The target is the PAAR motif protein.

Target sequence: MGKPAAKQGDMVVATDIHIVMIPSPGGPIPTPLPHPFTGQLDGQLSRDVKIDGNPAATQGSTATNSPAHIPQGGPFQSPPANRAEIMLGSTSVFVNGKPLARAGDTALTCNDPADLPGGSVIAAGTVFVGG

Starting minibinder sequence: SRAARRRALAARMRAEAKRVAREELGADPDDADIDVEFVNADDDIASAVFTLSDGRRYILTGDLDDPDNFGWKPMRPPR

Predicted complex (target, then binder):
Amino acid sequence: MGKPAAKQGDMVVATDIHIVMIPSPGGPIPTPLPHPFTGQLDGQLSRDVKIDGNPAATQGSTATNSPAHIPQGGPFQSPPANRAEIMLGSTSVFVNGKPLARAGDTALTCNDPADLPGGSVIAAGTVFVGG
Amino acid sequence: SRAARRRALAARMRAEAKRVAREELGADPDDADIDVEFVNADDDIASAVFTLSDGRRYILTGDLDDPDNFGWKPMRPPR
């Protein structure tokens, strides 16, 4: 049994690590803290292939974190990009020359000091795709 | 063992980074500086950052549960 194909409006979820500058007697201390990423697939989607009536998502499709990360205890050292990109997809099904994305596929999300592929696609529907 | 599988994936990712450098980017694979780490709580997903001799940087993603499946893209410059 394959995995549900991903499409516009499906989610990317992750726990992002961003450095927060926490006040201290010796000055702000850079502190890596977890921040929940939740974002709908809203960019770099197929213009011609639809899954359950919505543009199909592929490797390279993007999502926007909403709500944007809010730091707790101090400001962010660097503003989070609040963006995700699907990094992996099906090895057998391609849309617009790119691997079709499926539930469980890995997405890159914003992290400090660098983006990390710790995100996952959450998708449901009637179209299932093998790897 | 799981540790052995992680080492094997890291080796495969270094090979894939060299392939990408040579075949996709037209660069000498022996000049690429490749750094692999496991990045999620279960250590099932790996990230490899590789830097070419001209300073271009790329990120490669691998999956312990699907070790022949790789994705890569140019890294954004630091902000």

Every structure described here, and every gain, loss or tie in binding, is a computational estimate rather than a measurement.

Trial 1 tests N69V against the starting design, our first parent, and the predicted advantage goes to the parent. The binder's Asn69, in a loop, rests against the target's Leu88 and Thr91 and hydrogen-bonds to the backbone of Gly89. With valine, the binder cannot be placed reliably on the target. Valine's side chain cannot form hydrogen bonds, which may explain the loss.

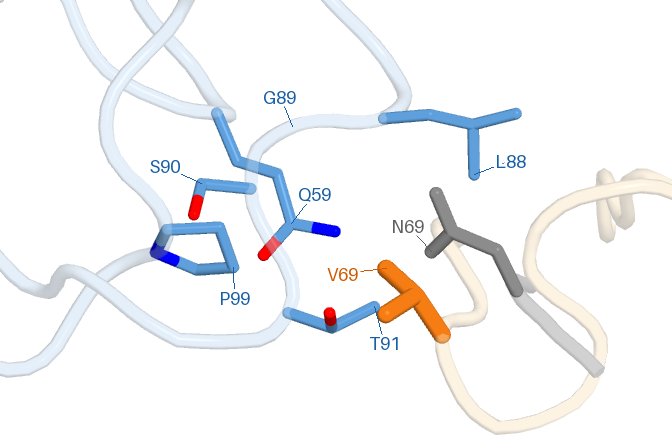
N69V near the target's Leu88, Gly89 and Thr91, with the old side chain gray, the new one orange and target residues blue. Throughout, dashed lines are the polar contacts of just the one model drawn; the discussion ignores those that don't recur across predictions.

In trial 2, D66E is introduced into the parent, and predicted binding improves greatly. Asp66, in a binder loop, has no consistent partner, whereas Glu66 forms a salt bridge with the target's Arg102. The charge is unchanged, so the likely benefit is reach: one extra methylene brings the carboxylate to the arginine, although it also lies near the target's negative Asp105. This variant becomes the parent.

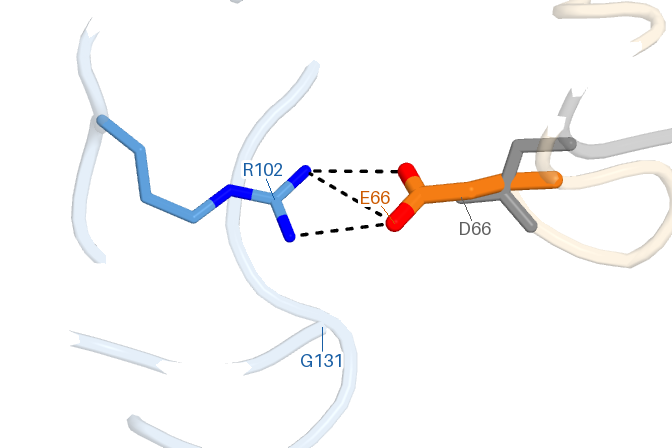
D66E beside the target's Arg102 and Gly131.

Trial 3 makes S47Q/T61V, which is predicted to enhance affinity. Position 47, on the binder's second strand, touches the target's Pro117 before and after. Position 61, on the third strand, likewise keeps its contacts with Met87, Leu88 and Pro117. Valine replaces threonine's hydroxyl with a methyl, which plausibly suits these nonpolar neighbors, but the credit cannot be divided between the substitutions. Both are carried forward.

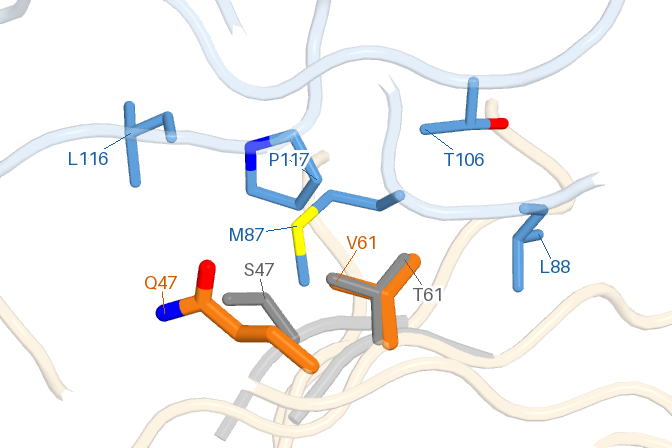
S47Q/T61V with the target's Met87, Leu88 and Pro117.

Trial 4 sets K73R against the parent, and their computed binding is about the same. Lys73, on the binder's fourth strand, forms a salt bridge with the target's Glu85 and lies along Met87. Arginine preserves both interactions and also touches Leu108. Either long, positive side chain appears to serve, and the parent keeps lysine.

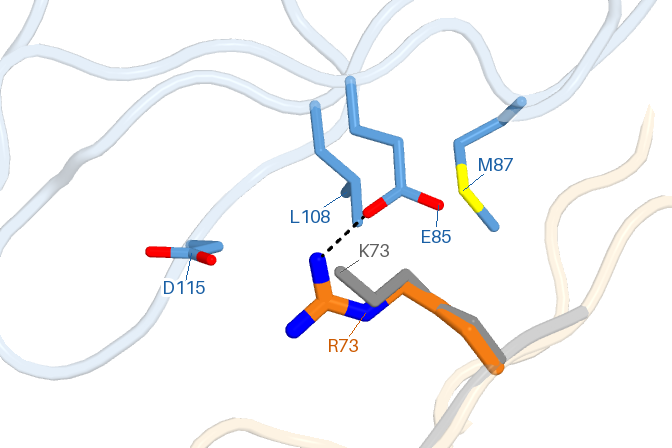
K73R near the target's Glu85, Met87 and Leu108.

In trial 5, the structural model indicates that M75Q leaves binding essentially unaffected. Methionine and glutamine at this binder loop position both merely graze the target's Ala114, so a change in polarity probably has little to act on. Met75 stays.

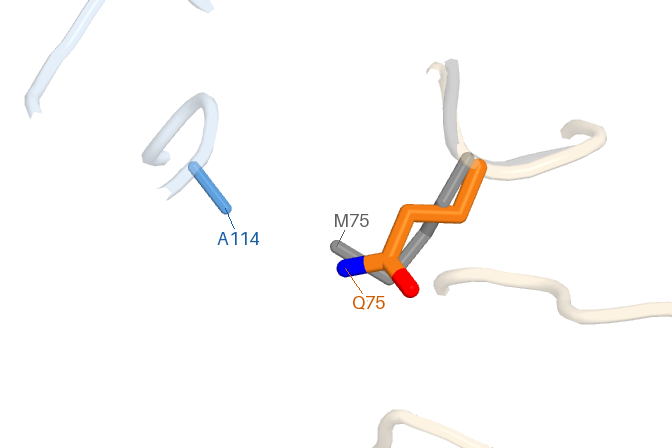
M75Q beside the target's Ala114.

In trial 6, the prediction is that I45L/V61A makes the binder worse at holding the target. On the binder's second strand, Ile45 contacts the target's Thr106 and Pro117, while leucine meets Gly118 instead. The smaller Ala61 keeps Met87 and Pro117 but loses Leu88. Elsewhere, the binder's Ile59 trades Leu108 for Pro117, and its Glu66 gains a salt bridge with the target's Lys3. A poorer nonpolar fit may outweigh that new bridge, and neither substitution is kept.

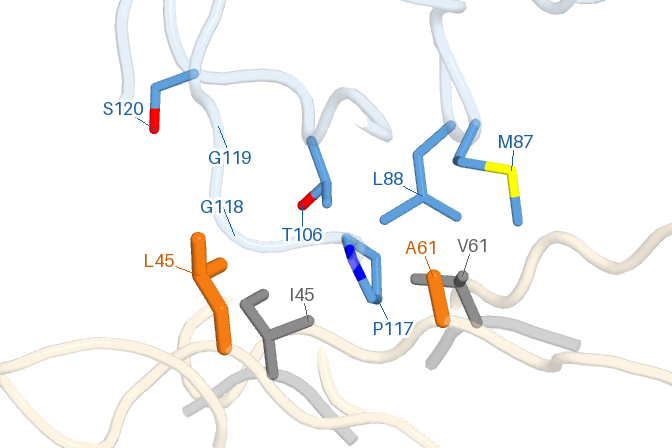
I45L/V61A with the target's Leu88, Thr106, Pro117 and Gly118.

Trial 7 compares V61I with the parent, and the modelled advantage lies with the parent. Isoleucine touches the same target residues as valine, namely Met87, Leu88 and Pro117, so the contacts alone do not explain the decline. Perhaps there is little room for an extra carbon.

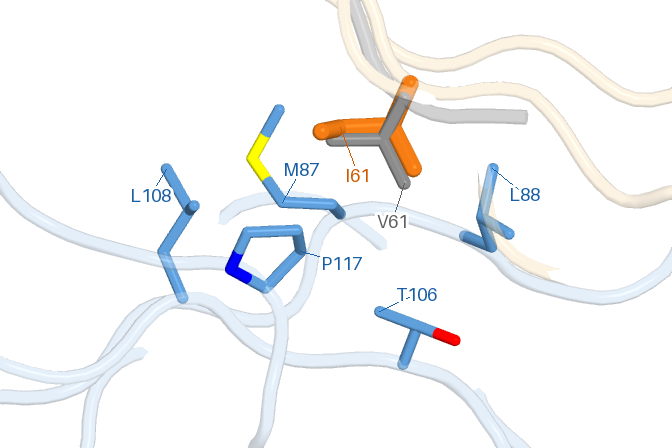
V61I among the target's Met87, Leu88 and Pro117.

When I45V/K73Q is introduced in trial 8, predicted binding declines. The binder's Val45 retains isoleucine's contacts with the target's Thr106 and Pro117. Gln73 still touches Met87 but, being neutral, gives up the salt bridge with Glu85. The missing charge is a reasonable suspect, although the smaller side chain at 45 may also contribute. The parent is unchanged.

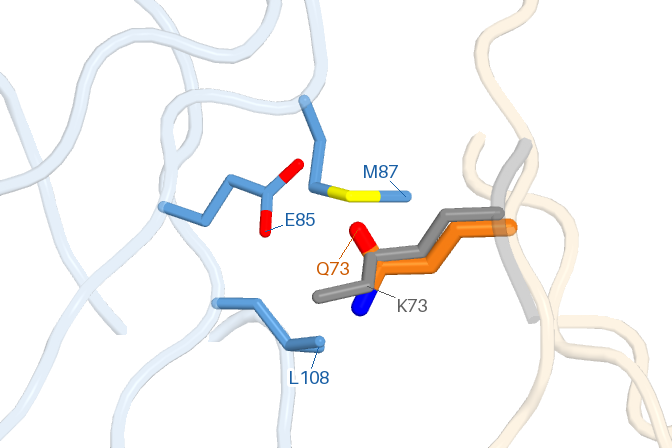
K73Q near the target's Glu85 and Met87.

Trial 9, Q47T, is expected to reduce affinity relative to the parent. Threonine still contacts the target's Pro117, but the binder's Val39, in a loop, no longer does. A short, branched residue at 47 may alter how the binder settles around that proline. Gln47 stays.

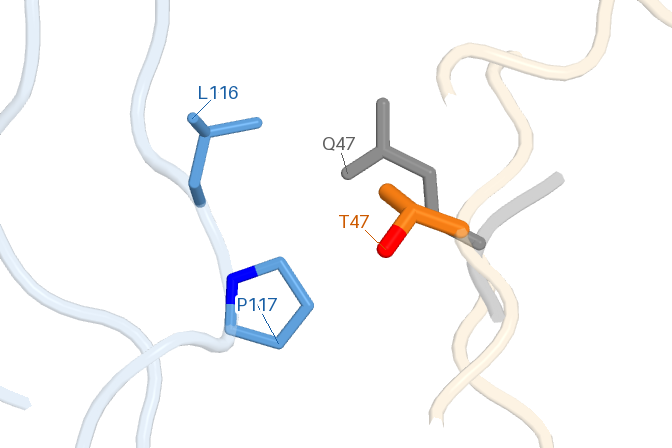
Q47T beside the target's Leu116 and Pro117.

Trial 10 sets E66G against the parent, and its computed binding is far inferior. Glycine removes the salt bridge with the target's Arg102 and probably loosens the binder loop. The binder's Val61 loses Leu88, and its Asn69 leaves Thr91, gaining hydrogen bonds to Gln59 and Ser90 and a contact with Pro99. These new interactions apparently do not compensate, so Glu66 remains.

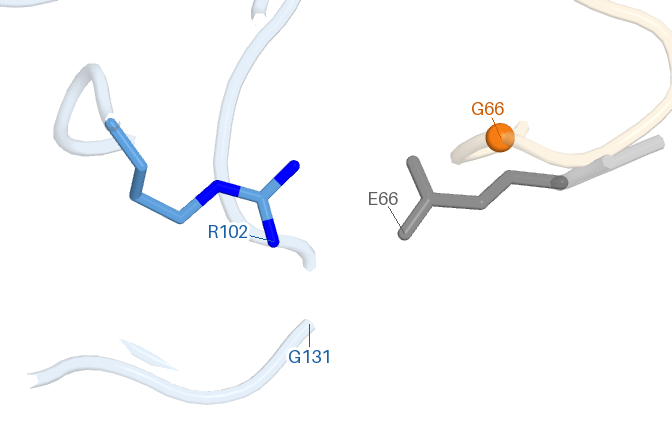
E66G with the target's Arg102 and Gly131.

According to the structural model, N69I in trial 11 sharply decreases binding. Isoleucine lies against the target's Leu88, Gly89 and Thr91, and the binder's Phe70 gains a backbone hydrogen bond to Gln59, but asparagine's hydrogen bond to Gly89 is gone. Taken with N69V, this suggests that nonpolar contact cannot replace the amide's bond to the target backbone. Asn69 is retained.

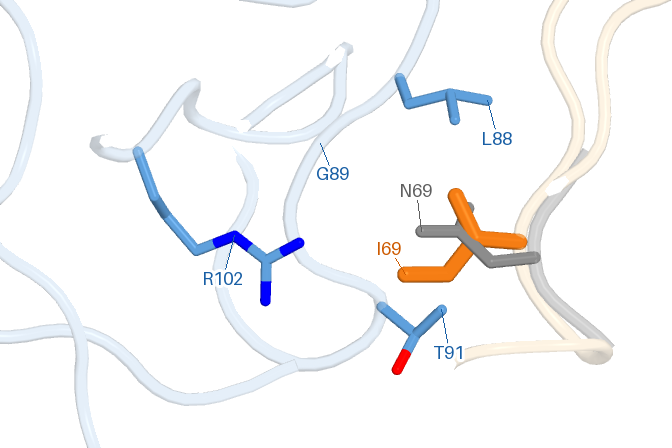
N69I near the target's Leu88, Gly89 and Thr91.

In trial 12, the prediction has R79E making the binder no better or worse at holding the target. Arg79, the binder's last residue, only brushes the target's Ser78 and Pro79 in this parent, and glutamate finds no lasting partner. A charge reversal with so little effect suggests that neither charge contributes much here. The parent stands.

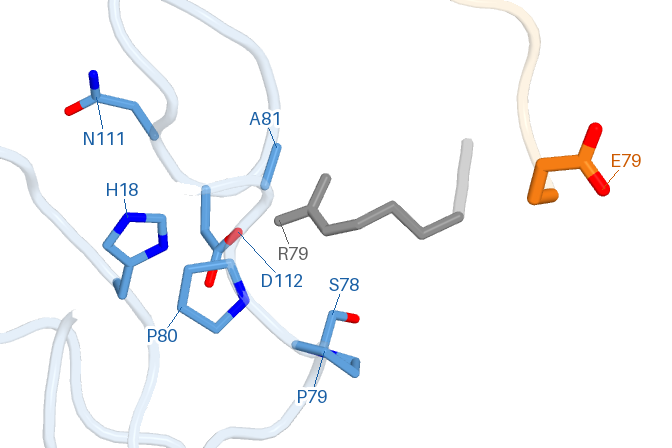
R79E near the target's Ser78, Pro79 and Asp112.

Trial 13 tests E66D/F70K, with a large predicted advantage to the parent. Returning to aspartate removes the salt bridge with the target's Arg102. In the same binder loop, Phe70 lightly touches the target's Gln59 and Leu88, whereas Lys70 grazes Phe94. The binder also sits differently, and its Asn69 loses Thr91. The result agrees with a need for glutamate's reach, but F70K may share the blame. Neither is kept.

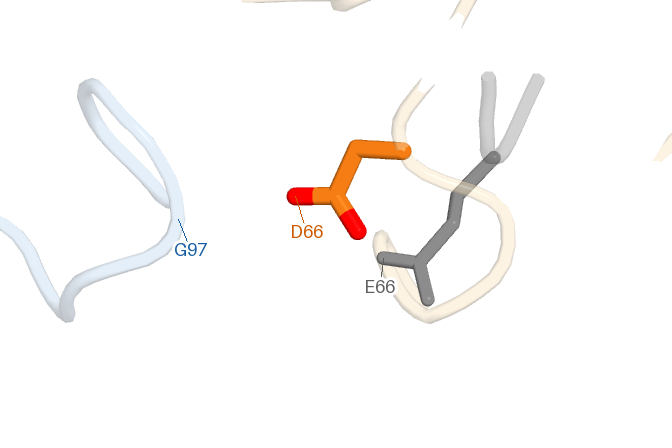
E66D near the target's Gly97, with the old binder laid onto the new pose.

In trial 14, V61A is introduced alone, and modelled binding declines. As in trial 6, alanine reaches the target's Met87 and Pro117 but not Leu88. This substitution is therefore unfavorable even without I45L, probably because a lone methyl underfills the site. Val61 stays.

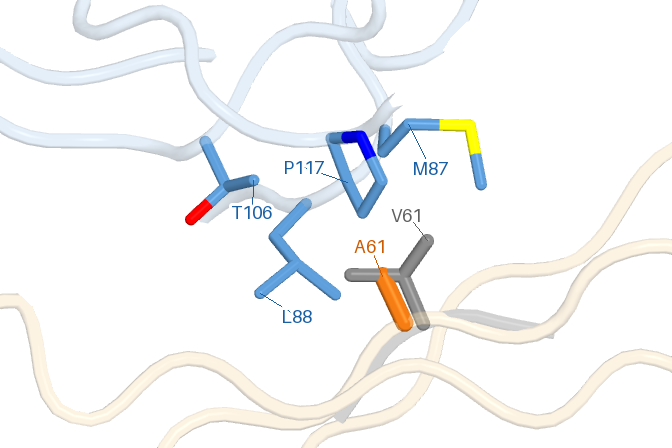
V61A among the target's Met87, Leu88 and Pro117.

Trial 15, R79V, is predicted to enhance affinity over the parent. Where arginine made only glancing contact, Val79 nestles against the target's Ser78, Asp112 and Pro113, and its backbone hydrogen-bonds to that of Pro113. The binder's Pro78 now contacts Pro113 too. A compact, nonpolar side chain seems to let the tail lie against the target in a way that neither charged residue does. This variant becomes the parent.

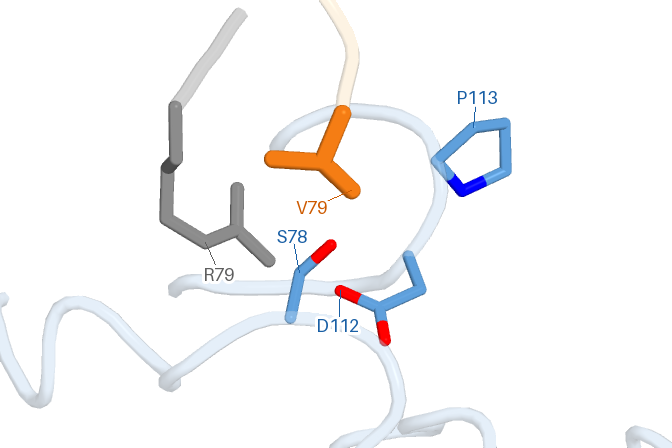
R79V with the target's Ser78, Asp112 and Pro113, the old binder laid onto the new pose.

Trial 16 sets K73Y/P78I against the new parent, and its predicted binding is far inferior. No dependable placement emerges, so we can reason only from what is removed. Tyrosine lacks the charge that pairs the binder's Lys73 with the target's Glu85, and isoleucine lacks the rigid ring that Pro78 sets against Pro113. Either change could be responsible, and both are dropped.

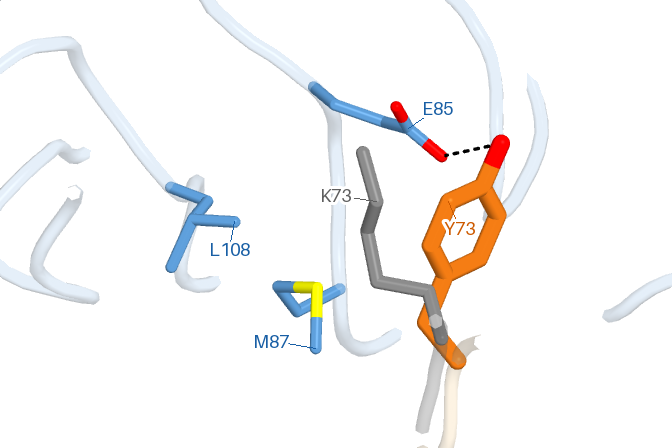
K73Y near the target's Glu85, Met87 and Leu108.

In trial 17, the structural model has V61F greatly decreasing binding. Valine fits against the target's Met87, Leu88 and Pro117, but with phenylalanine the arrangement of the complex becomes uncertain. Since even isoleucine is unfavorable here, the ring is probably too bulky. The parent keeps valine.

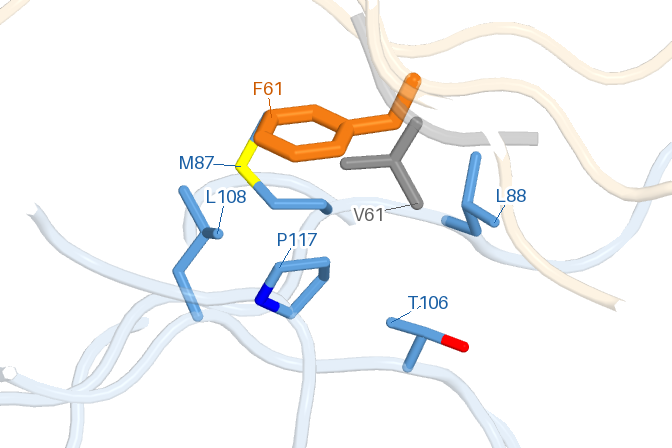
V61F among the target's Met87, Leu88 and Pro117.

According to the prediction for trial 18, I59V/V61F makes the binder much worse at holding the target. On the binder's third strand, Val59 loses isoleucine's contact with the target's Leu108. Phe61 touches Leu108 in place of Leu88, while keeping Met87 and Pro117. The binder's Gln47 also loses Pro117, its Pro78 loses Pro113, and its Val79 loses Ser78. Shrinking a neighbor does not rescue phenylalanine, whose bulk may disturb contacts well beyond its own site. Neither substitution is kept.

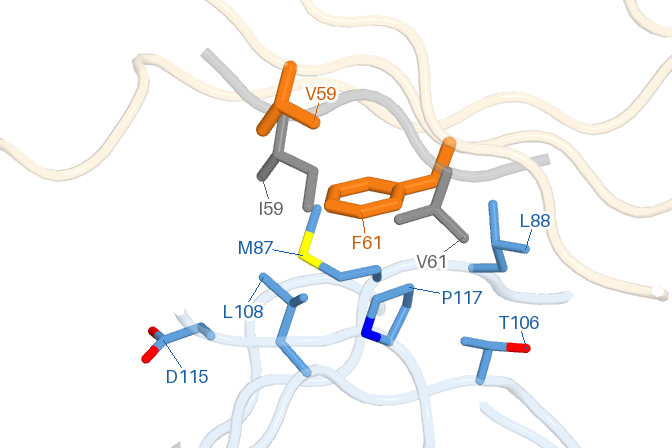
I59V/V61F with the target's Met87, Leu88, Leu108 and Pro117.

The best design overall is the parent from trial 15, carrying S47Q/T61V/D66E/R79V. Its interface is modelled with confidence, and it is predicted to bind far better than the starting design.

Final sequence: SRAARRRALAARMRAEAKRVAREELGADPDDADIDVEFVNADDDIAQAVFTLSDGRRYILVGDLDEPDNFGWKPMRPPV

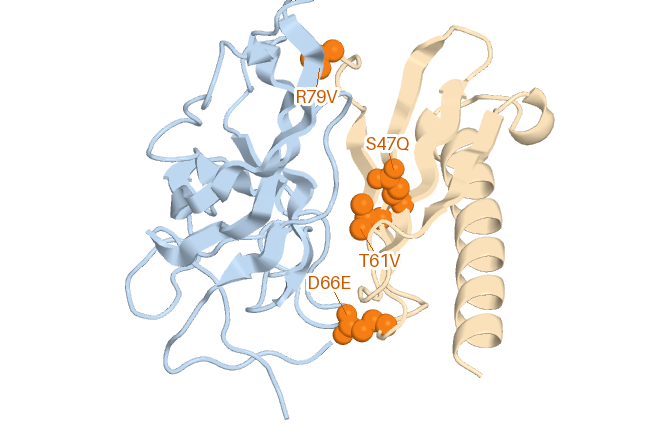
The final complex, with the target pale blue, the binder pale orange and the side chains that differ from the start as orange spheres.

For this target, the predictions favor a closely fitted, largely nonpolar center. Binder position 61 does best with valine against the target's Met87, Leu88 and Pro117, with alanine apparently too small and isoleucine and phenylalanine too large. The binder's Val39, Ile45 and Gln47 also gather around Pro117, and its Ile59 covers Leu108. Glutamine is preferred to threonine at 47, while the evidence for isoleucine at 45 and 59 comes only from paired substitutions.

Around that center, the predictions favor specific polar partners: glutamate at binder position 66 to reach the target's Arg102, asparagine at 69 to bond with the backbone of Gly89, and lysine or arginine at 73 to pair with Glu85. The binder's Arg76 also forms a salt bridge with the target's Asp115, though no trial tests it. At the tail, valine at 79 is favored over either charged residue tried, lying with Pro78 against the target's Pro113. The changes to avoid, by these predictions, are resizing Val61, shortening Glu66, making position 69 nonpolar and, less certainly, removing the positive charge at 73.